# Side-chain swaps in a nanobody directed at a bacterial cupin domain protein

The target was a bacterial cupin domain protein.

Target sequence: MLIDFEQLDETEIKNFYGGTQSTYARMFADESNRIMRGRLAPGASIGPHTHETGSEIIFILSGTGKAFCGGATEALTPGMCHYCPKGHTHSLTADGAEALVFFAVVPQQ

Starting nanobody, numbered sequentially along the chain: QLQLVESGGGLVQAGGSMRLSCAASRNIPFLSMGWHRQAPGKQRELVAKILEVIPSYADSVKGRFTISRDNTKNTVYLQMNSLKVEDTAVYYCAAYRSSKKVDYWGQGTQVTVSS

Predicted complex (target, then binder):
Amino acid sequence: MLIDFEQLDETEIKNFYGGTQSTYARMFADESNRIMRGRLAPGASIGPHTHETGSEIIFILSGTGKAFCGGATEALTPGMCHYCPKGHTHSLTADGAEALVFFAVVPQQ
Amino acid sequence: QLQLVESGGGLVQAGGSMRLSCAASRNIPFLSMGWHRQAPGKQRELVAKILEVIPSYADSVKGRFTISRDNTKNTVYLQMNSLKVEDTAVYYCAAYRSSKKVDYWGQGTQVTVSS
């Protein structure tokens, strides 16, 4: 199966999990996974949230940002992978001059 | 495969309220869910959609209808208030793997609003 993100509509999610501004996402999901390519404009964020039934894997495609997870701040640049284990709380912020663009998977566990 | 079963439809007087339920046969917390309707002689139209917990509505129902979701019961709801005769339709539950199209349909439930 091919997921071509360019053929998916971009959905605006305002103040996602209580974050600032909007998350723009191209999403596919089935019963096992949520798969997305997302972007955050400079200063935008996804607020703190807990993954109760799965984990989240976020690979940074472009831009810079930070994640808060497990009591730690993680600086994120292209090629880095943020991993939020099941049951953990995390947030994501774009802190550079350019949009933070990322690939993310939430596998059900 | 995934089955969607609607309930709660029926006859209601204009100005009244009604709640529709749609039970999913499996745990699908990641799928977007929605309600569509088809009135006699009209095309099926989107009424409300919920992306995880983020609702959106057709202009014709905004402020009167509320979509909600209970993932512990694998159920999506449509609370319909201030019902009008124009809301008379068959209401279909829908599930989406992407924003592109409906991937799963329920069988539909009739809502009839009398004047």

Every structure and effect on binding reported here came from computation, not from experiment.

## 1. R97V

Predicted affinity fell sharply with R97V relative to the starting nanobody, which served as the reference. In the binder's CDR3 loop, Arg97 had lain against target Phe28 and Ala29, sharing a backbone-to-backbone hydrogen bond with the latter. The mutant could not be placed reliably on the target, perhaps because short, branched valine could not cover the same surface.

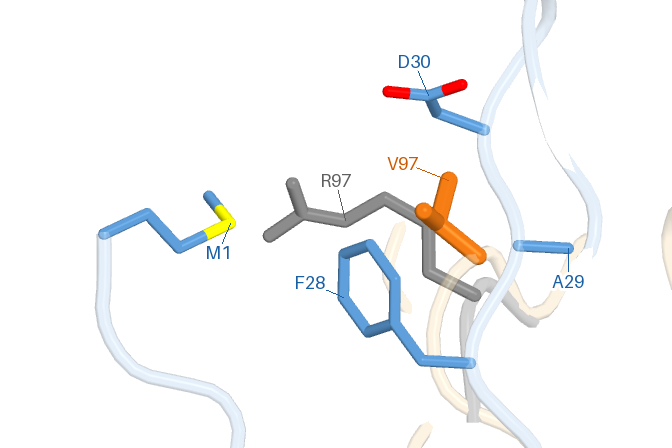
R97V laid onto the reference pose, with the old side chain gray, the new one orange, and target Met1, Phe28, Ala29 and Asp30 blue. Dashes in these pictures mark polar contacts in a single prediction; the text goes by what most predictions agree on, which may be fewer bonds.

## 2. F30W+R97V

F30W+R97V also brought a steep fall in predicted affinity. Phe30, in CDR1, had rested against target Ser32, Asn33, Arg34, Val106 and Gln108. No dependable complex emerged, and since Val97 was damaging alone, the effect of the larger tryptophan ring remained unknown.

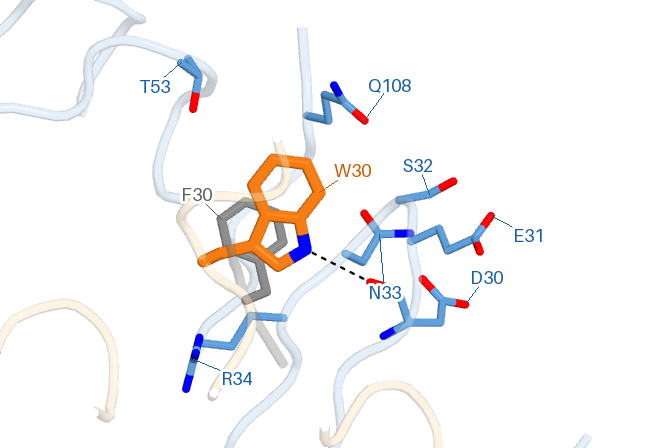
F30W beside target residues including Ser32, Asn33, Arg34 and Gln108.

## 3. E52Y+S98M

With E52Y+S98M, predicted affinity fell. Glu52, in CDR2, had formed a salt bridge with target Arg34 and a hydrogen bond to target Tyr17, while binder Ser98 only grazed the surface. Neutral tyrosine cannot keep a salt bridge, but the mutant's placement was uncertain and methionine may also have contributed.

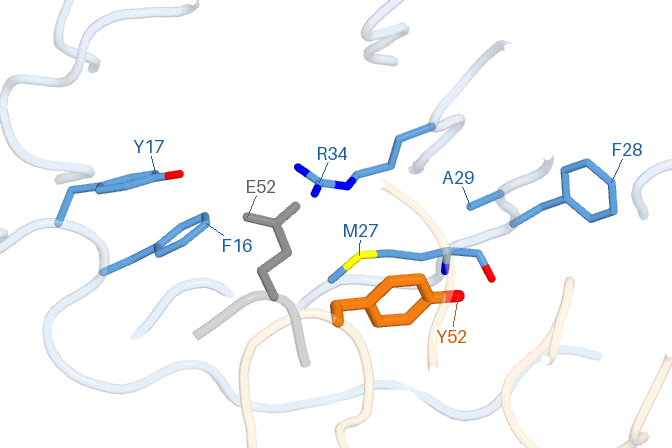
E52Y near target residues including Phe16, Tyr17 and Arg34.

## 4. P29F+R97S

The P29F+R97S mutant showed a large fall in predicted affinity. Binder Pro29 had only brushed target Gln108, whereas Arg97 had lain along the target strand. Without a credible bound structure, added bulk at 29 could not be separated from lost packing at 97.

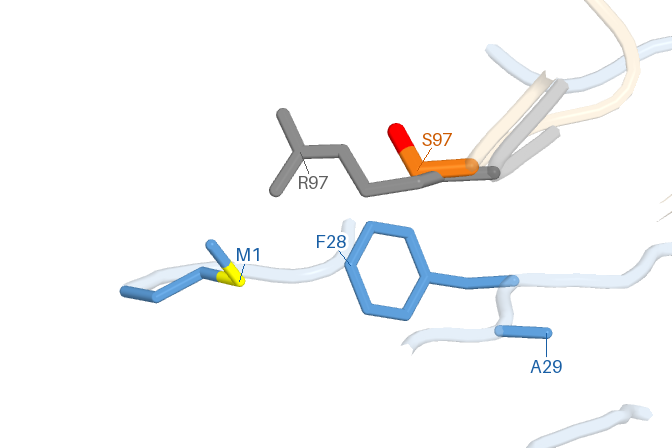
R97S beside target Met1, Phe28 and Ala29.

## 5. R97Y

Predicted affinity fell far below the reference with R97Y. Tyrosine is large enough to cover a neighbour such as target Phe28, yet no convincing pose resulted, suggesting that bulk alone could not replace arginine.

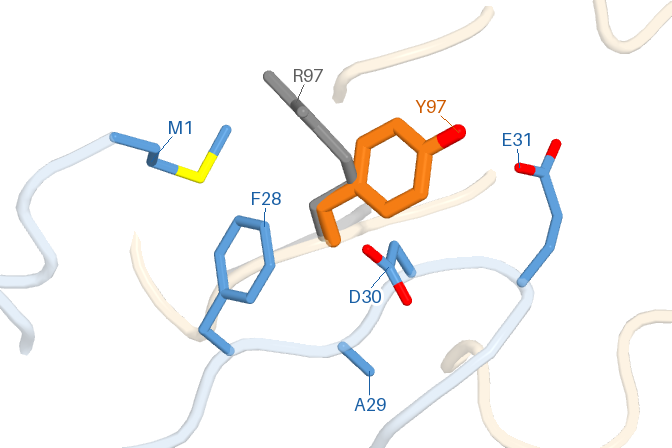
R97Y among target Met1, Phe28, Ala29, Asp30 and Glu31.

## 6. F30R+R97I

F30R+R97I made predicted affinity fall steeply, and the binding geometry was unresolved. Binder position 30 now carried a positive charge where phenylalanine had touched the likewise positive target Arg34, and isoleucine repeated valine's branching at 97. Either could have been responsible.

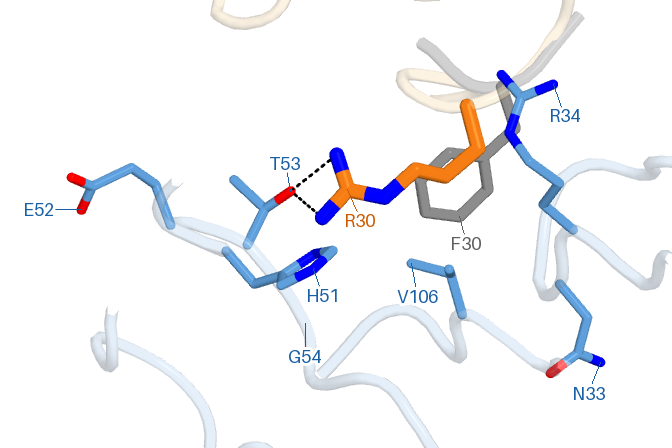
F30R near target residues including Asn33, Arg34 and Val106.

## 7. R97S

For R97S alone, predicted affinity fell, though less than with P29F+R97S, implying that Phe29 had added a cost in that pair. Serine probably offered too little surface to target Phe28 and Ala29, although no trustworthy pose was available to confirm this.

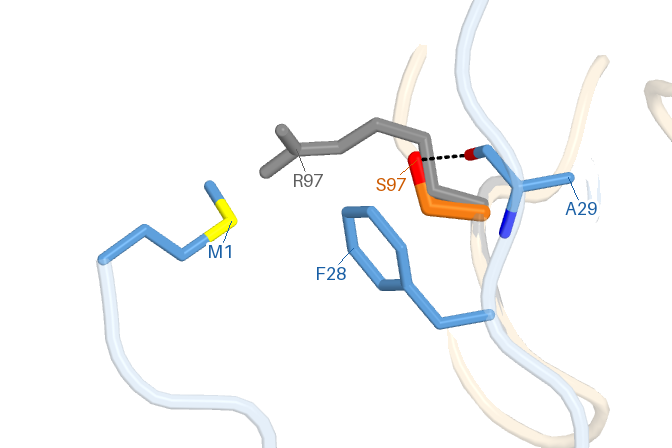
R97S with target Met1, Phe28 and Ala29.

## 8. R97F

R97F likewise produced a fall in predicted affinity and an uncertain complex, leaving the starting nanobody as the reference. Every replacement for binder Arg97 could in principle have kept the backbone hydrogen bond, so that bond did not explain the preference. Arginine's flexible length or its charge may have helped to position the loop.

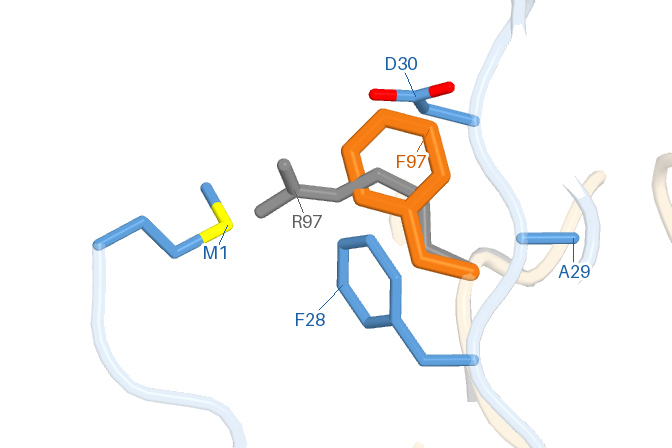
R97F next to target Met1, Phe28, Ala29 and Asp30.

## 9. F30L+L51F

Predicted affinity rose with F30L+L51F, and this mutant became the reference. Binder Leu51 had contacted target Ile13 and Met27; Phe51 kept both and also reached Phe16 and Arg34. Binder Leu30 covered less than phenylalanine had, retaining target Asn33 and Gln108. A ring filling the largely hydrophobic patch opposite 51 was a plausible source of the gain, although neither swap was tested alone.

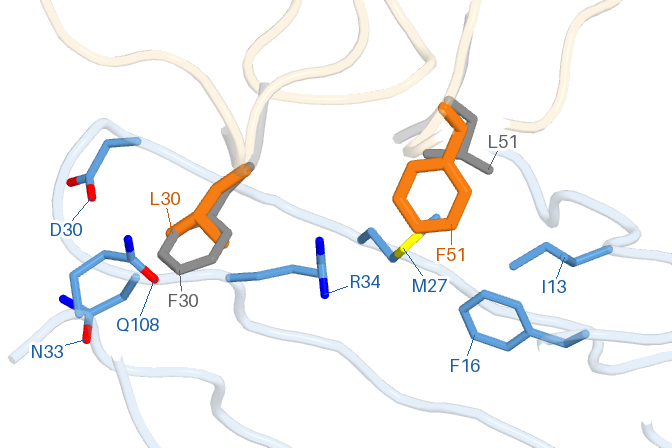
F30L+L51F with target residues including Ile13, Phe16, Met27, Asn33 and Gln108.

## 10. L30P+S98P

After L30P+S98P, predicted affinity fell heavily and no reliable pose remained. Binder Leu30 had leaned on target Asn33 and Gln108, while binder Ser98 made only glancing contact. Proline restricts the backbone and removes its amide hydrogen, so either loop may have been distorted.

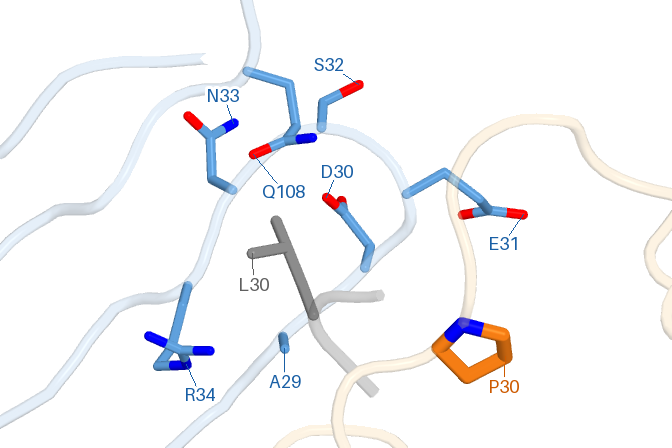
L30P laid onto the reference pose, near target residues including Asn33, Arg34 and Gln108.

## 11. K100T

K100T left predicted affinity essentially unchanged and was not kept. Binder Lys100 had hydrogen-bonded to the backbone of target Gln7; threonine instead lay against target Asp9 and hydrogen-bonded to it. One polar contact apparently compensated for the other.

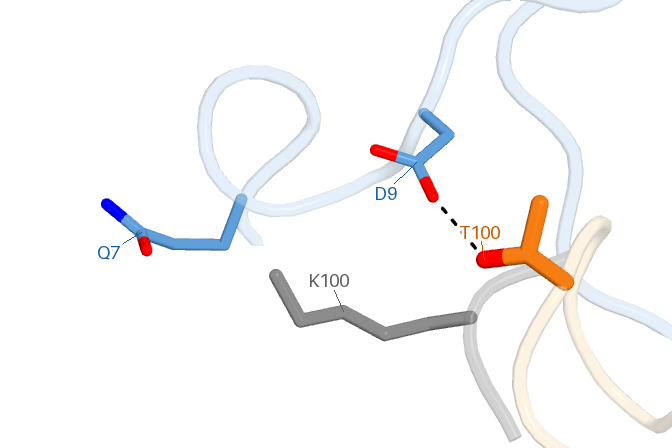
K100T beside target Gln7 and Asp9.

## 12. S98T

With S98T, predicted affinity rose, and the swap was carried into the reference. Binder Ser98 had skimmed target Leu8, Met27 and Phe28, whereas threonine sat against Leu8 and Phe28. Its extra methyl group probably closed a small gap beside these nonpolar side chains. Binder Lys100 also gained contact with target Asp9.

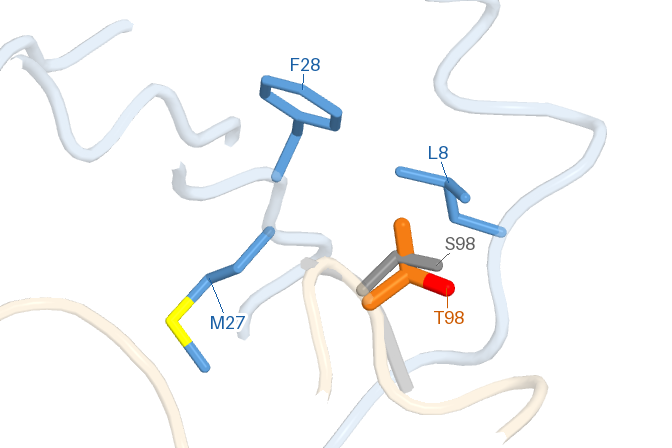
S98T facing target Leu8, Met27 and Phe28.

## 13. F51Y+T98I

Predicted affinity fell for F51Y+T98I, although both positions kept their target partners. Elsewhere, binder Leu31 gained contact with target Ala29, and binder Leu30 lost a contact it had by then made with target Arg34. These shifts did not clearly explain the fall. Burying tyrosine's hydroxyl or fitting the larger isoleucine may have been costly.

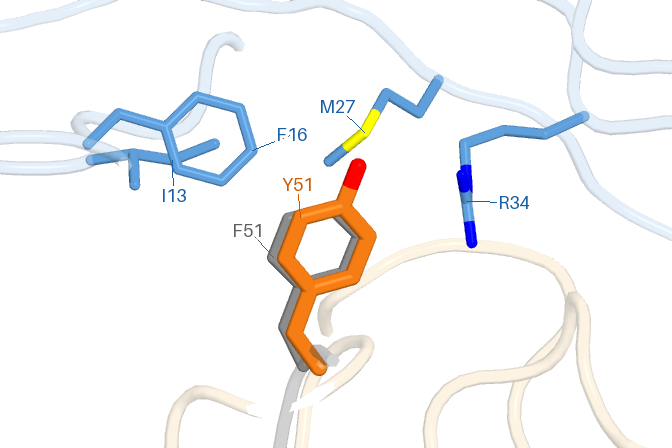
F51Y among target Ile13, Phe16, Met27 and Arg34.

## 14. S32T

Predicted affinity held about level with S32T, and the reference stood. Neither serine nor threonine at binder position 32 made persistent contact with the target, so the added methyl presumably had no target surface to cover.

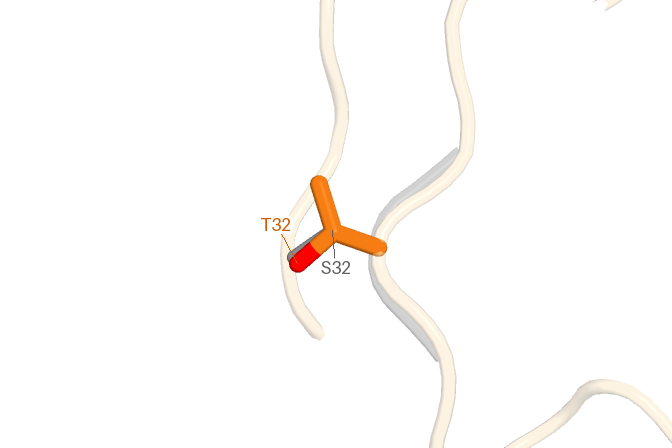
S32T, with no target residue close enough to be drawn.

## 15. R26S+L30D

R26S+L30D led to a sharp fall in predicted affinity, with no well-defined complex. In the reference, binder Arg26 formed a salt bridge with target Glu31. Binder Leu30 lay against target Ser32, Asn33, Arg34 and Gln108, its backbone hydrogen-bonded to Arg34. The swaps removed the bridging charge and put a carboxylate near the target's acidic Asp30 and Glu31, and either could have been unfavorable.

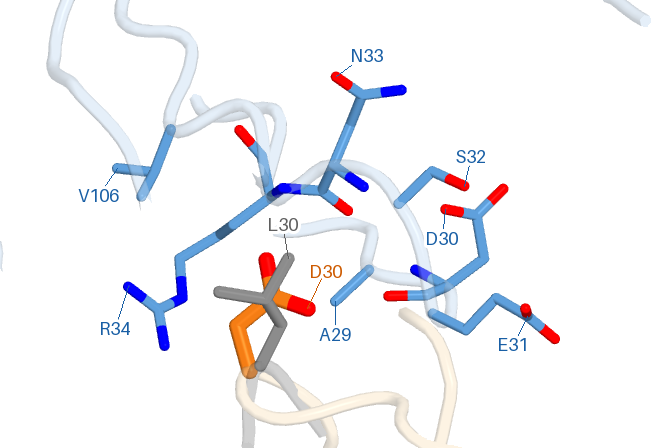
L30D laid onto the reference pose, near target residues including Asp30, Glu31 and Arg34.

## 16. P29V+S99A

Predicted affinity rose with P29V+S99A, which became the reference. Binder Val29 settled against target Gln108, which proline had scarcely reached, while Ala99, like serine in the preceding reference, only brushed target Asp9 and Thr11. Binder Asn27 and Leu31 gained contacts with target Glu31 and Ala29, respectively. Removing proline may have let CDR1 fit more closely, though a contribution from alanine could not be excluded.

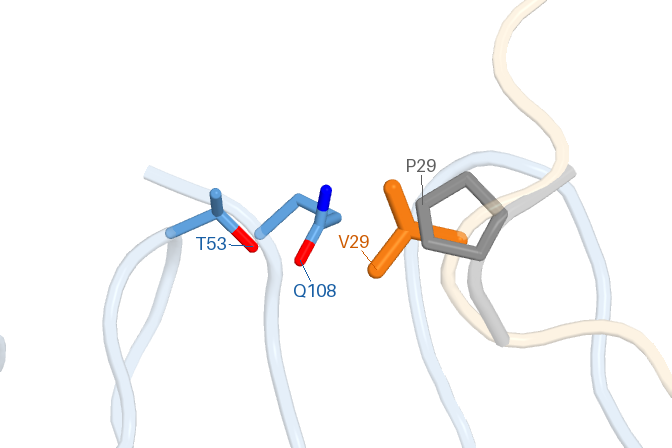
P29V beside target Thr53 and Gln108.

## 17. L30F+T98S

Restoring two starting residues through L30F+T98S made predicted affinity fall. Binder Phe30 additionally reached target Val106 and Pro107 but lacked the backbone hydrogen bond to Arg34. Binder Ser98 gave up close contact with target Leu8 and Phe28, and binder Asn27 left target Glu31. The ring's wider coverage evidently did not offset these losses.

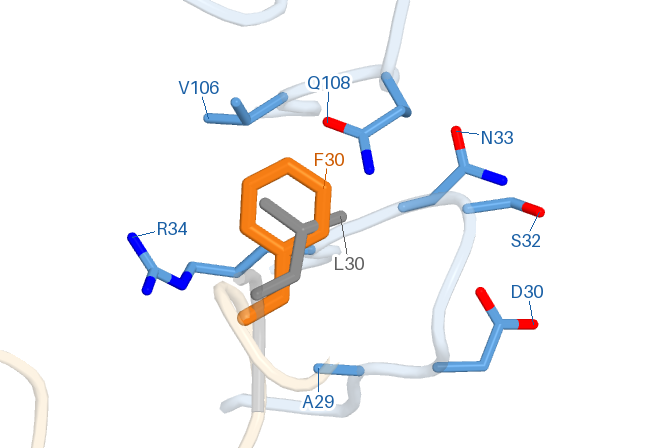
L30F near target residues including Arg34, Val106 and Gln108.

## 18. V29P+L30F

Predicted affinity also fell with V29P+L30F. Binder Pro29 only grazed target Thr53 and Gln108, Phe30 again lacked the hydrogen bond to target Arg34, and Asn27 again lost target Glu31. The shared losses suggested that leucine suited this loop better, although both mutants carried a second reversion.

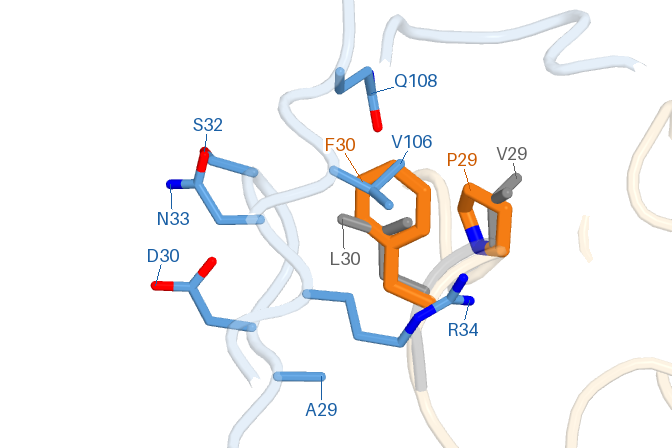
V29P+L30F with target residues including Asn33, Arg34, Val106 and Gln108.

## 19. F51Q

F51Q caused a steep fall in predicted affinity. Where binder Phe51 had engaged target Ile13, Phe16, Met27 and Arg34, glutamine merely skimmed Thr11. Binder Asn27 and Ile54 also lost target Glu31 and Phe16, respectively. A flexible polar amide was probably a poor match for this patch, and the wider losses suggested that the ring helped seat the nanobody.

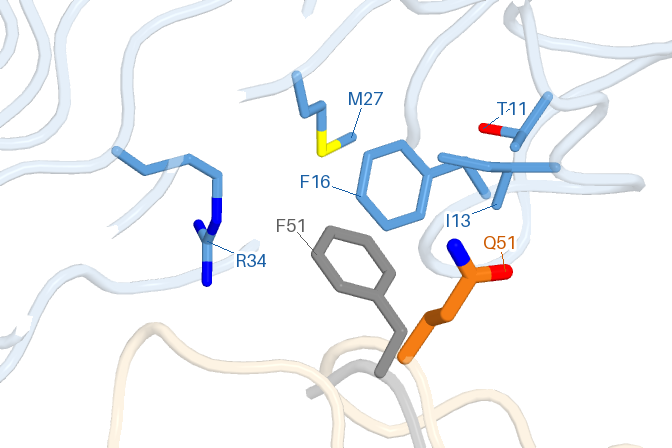
F51Q among target Thr11, Ile13, Phe16, Met27 and Arg34.

## The resulting design

The best design carried P29V+F30L+L51F+S98T+S99A. Its predicted affinity was far above that of the start, and its interface was modelled with moderate confidence.

Final sequence: QLQLVESGGGLVQAGGSMRLSCAASRNIVLLSMGWHRQAPGKQRELVAKIFEVIPSYADSVKGRFTISRDNTKNTVYLQMNSLKVEDTAVYYCAAYRTAKKVDYWGQGTQVTVSS

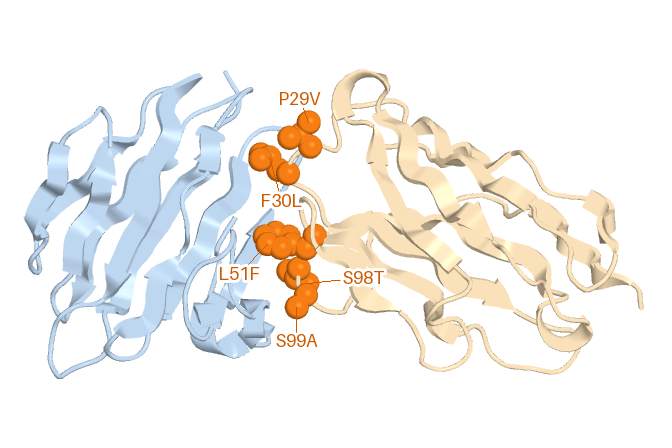
The final complex, with the target pale blue, the binder pale orange and side chains that differ from the start as orange spheres.

In the binder's CDR2, the predictions favored phenylalanine at 51 against target Ile13, Phe16 and Met27, beside a glutamate at 52 paired with target Arg34 and Tyr17. In CDR3, they favored arginine at 97 along target Phe28 and Ala29, and a small, branched threonine at 98 against target Leu8 and Phe28. In CDR1, the preferred combination kept Arg26 opposite target Glu31 and placed modest aliphatic residues at 29 and 30 near target Gln108. Binder positions 32 and 100 accepted threonine without benefit.

The clearest swaps to avoid, on these predictions, were any of the tested replacements for Arg97 and a polar glutamine at 51. Paired swaps argued less directly against removing the salt bridges, introducing proline at 30 or 98, or placing a charge at 30.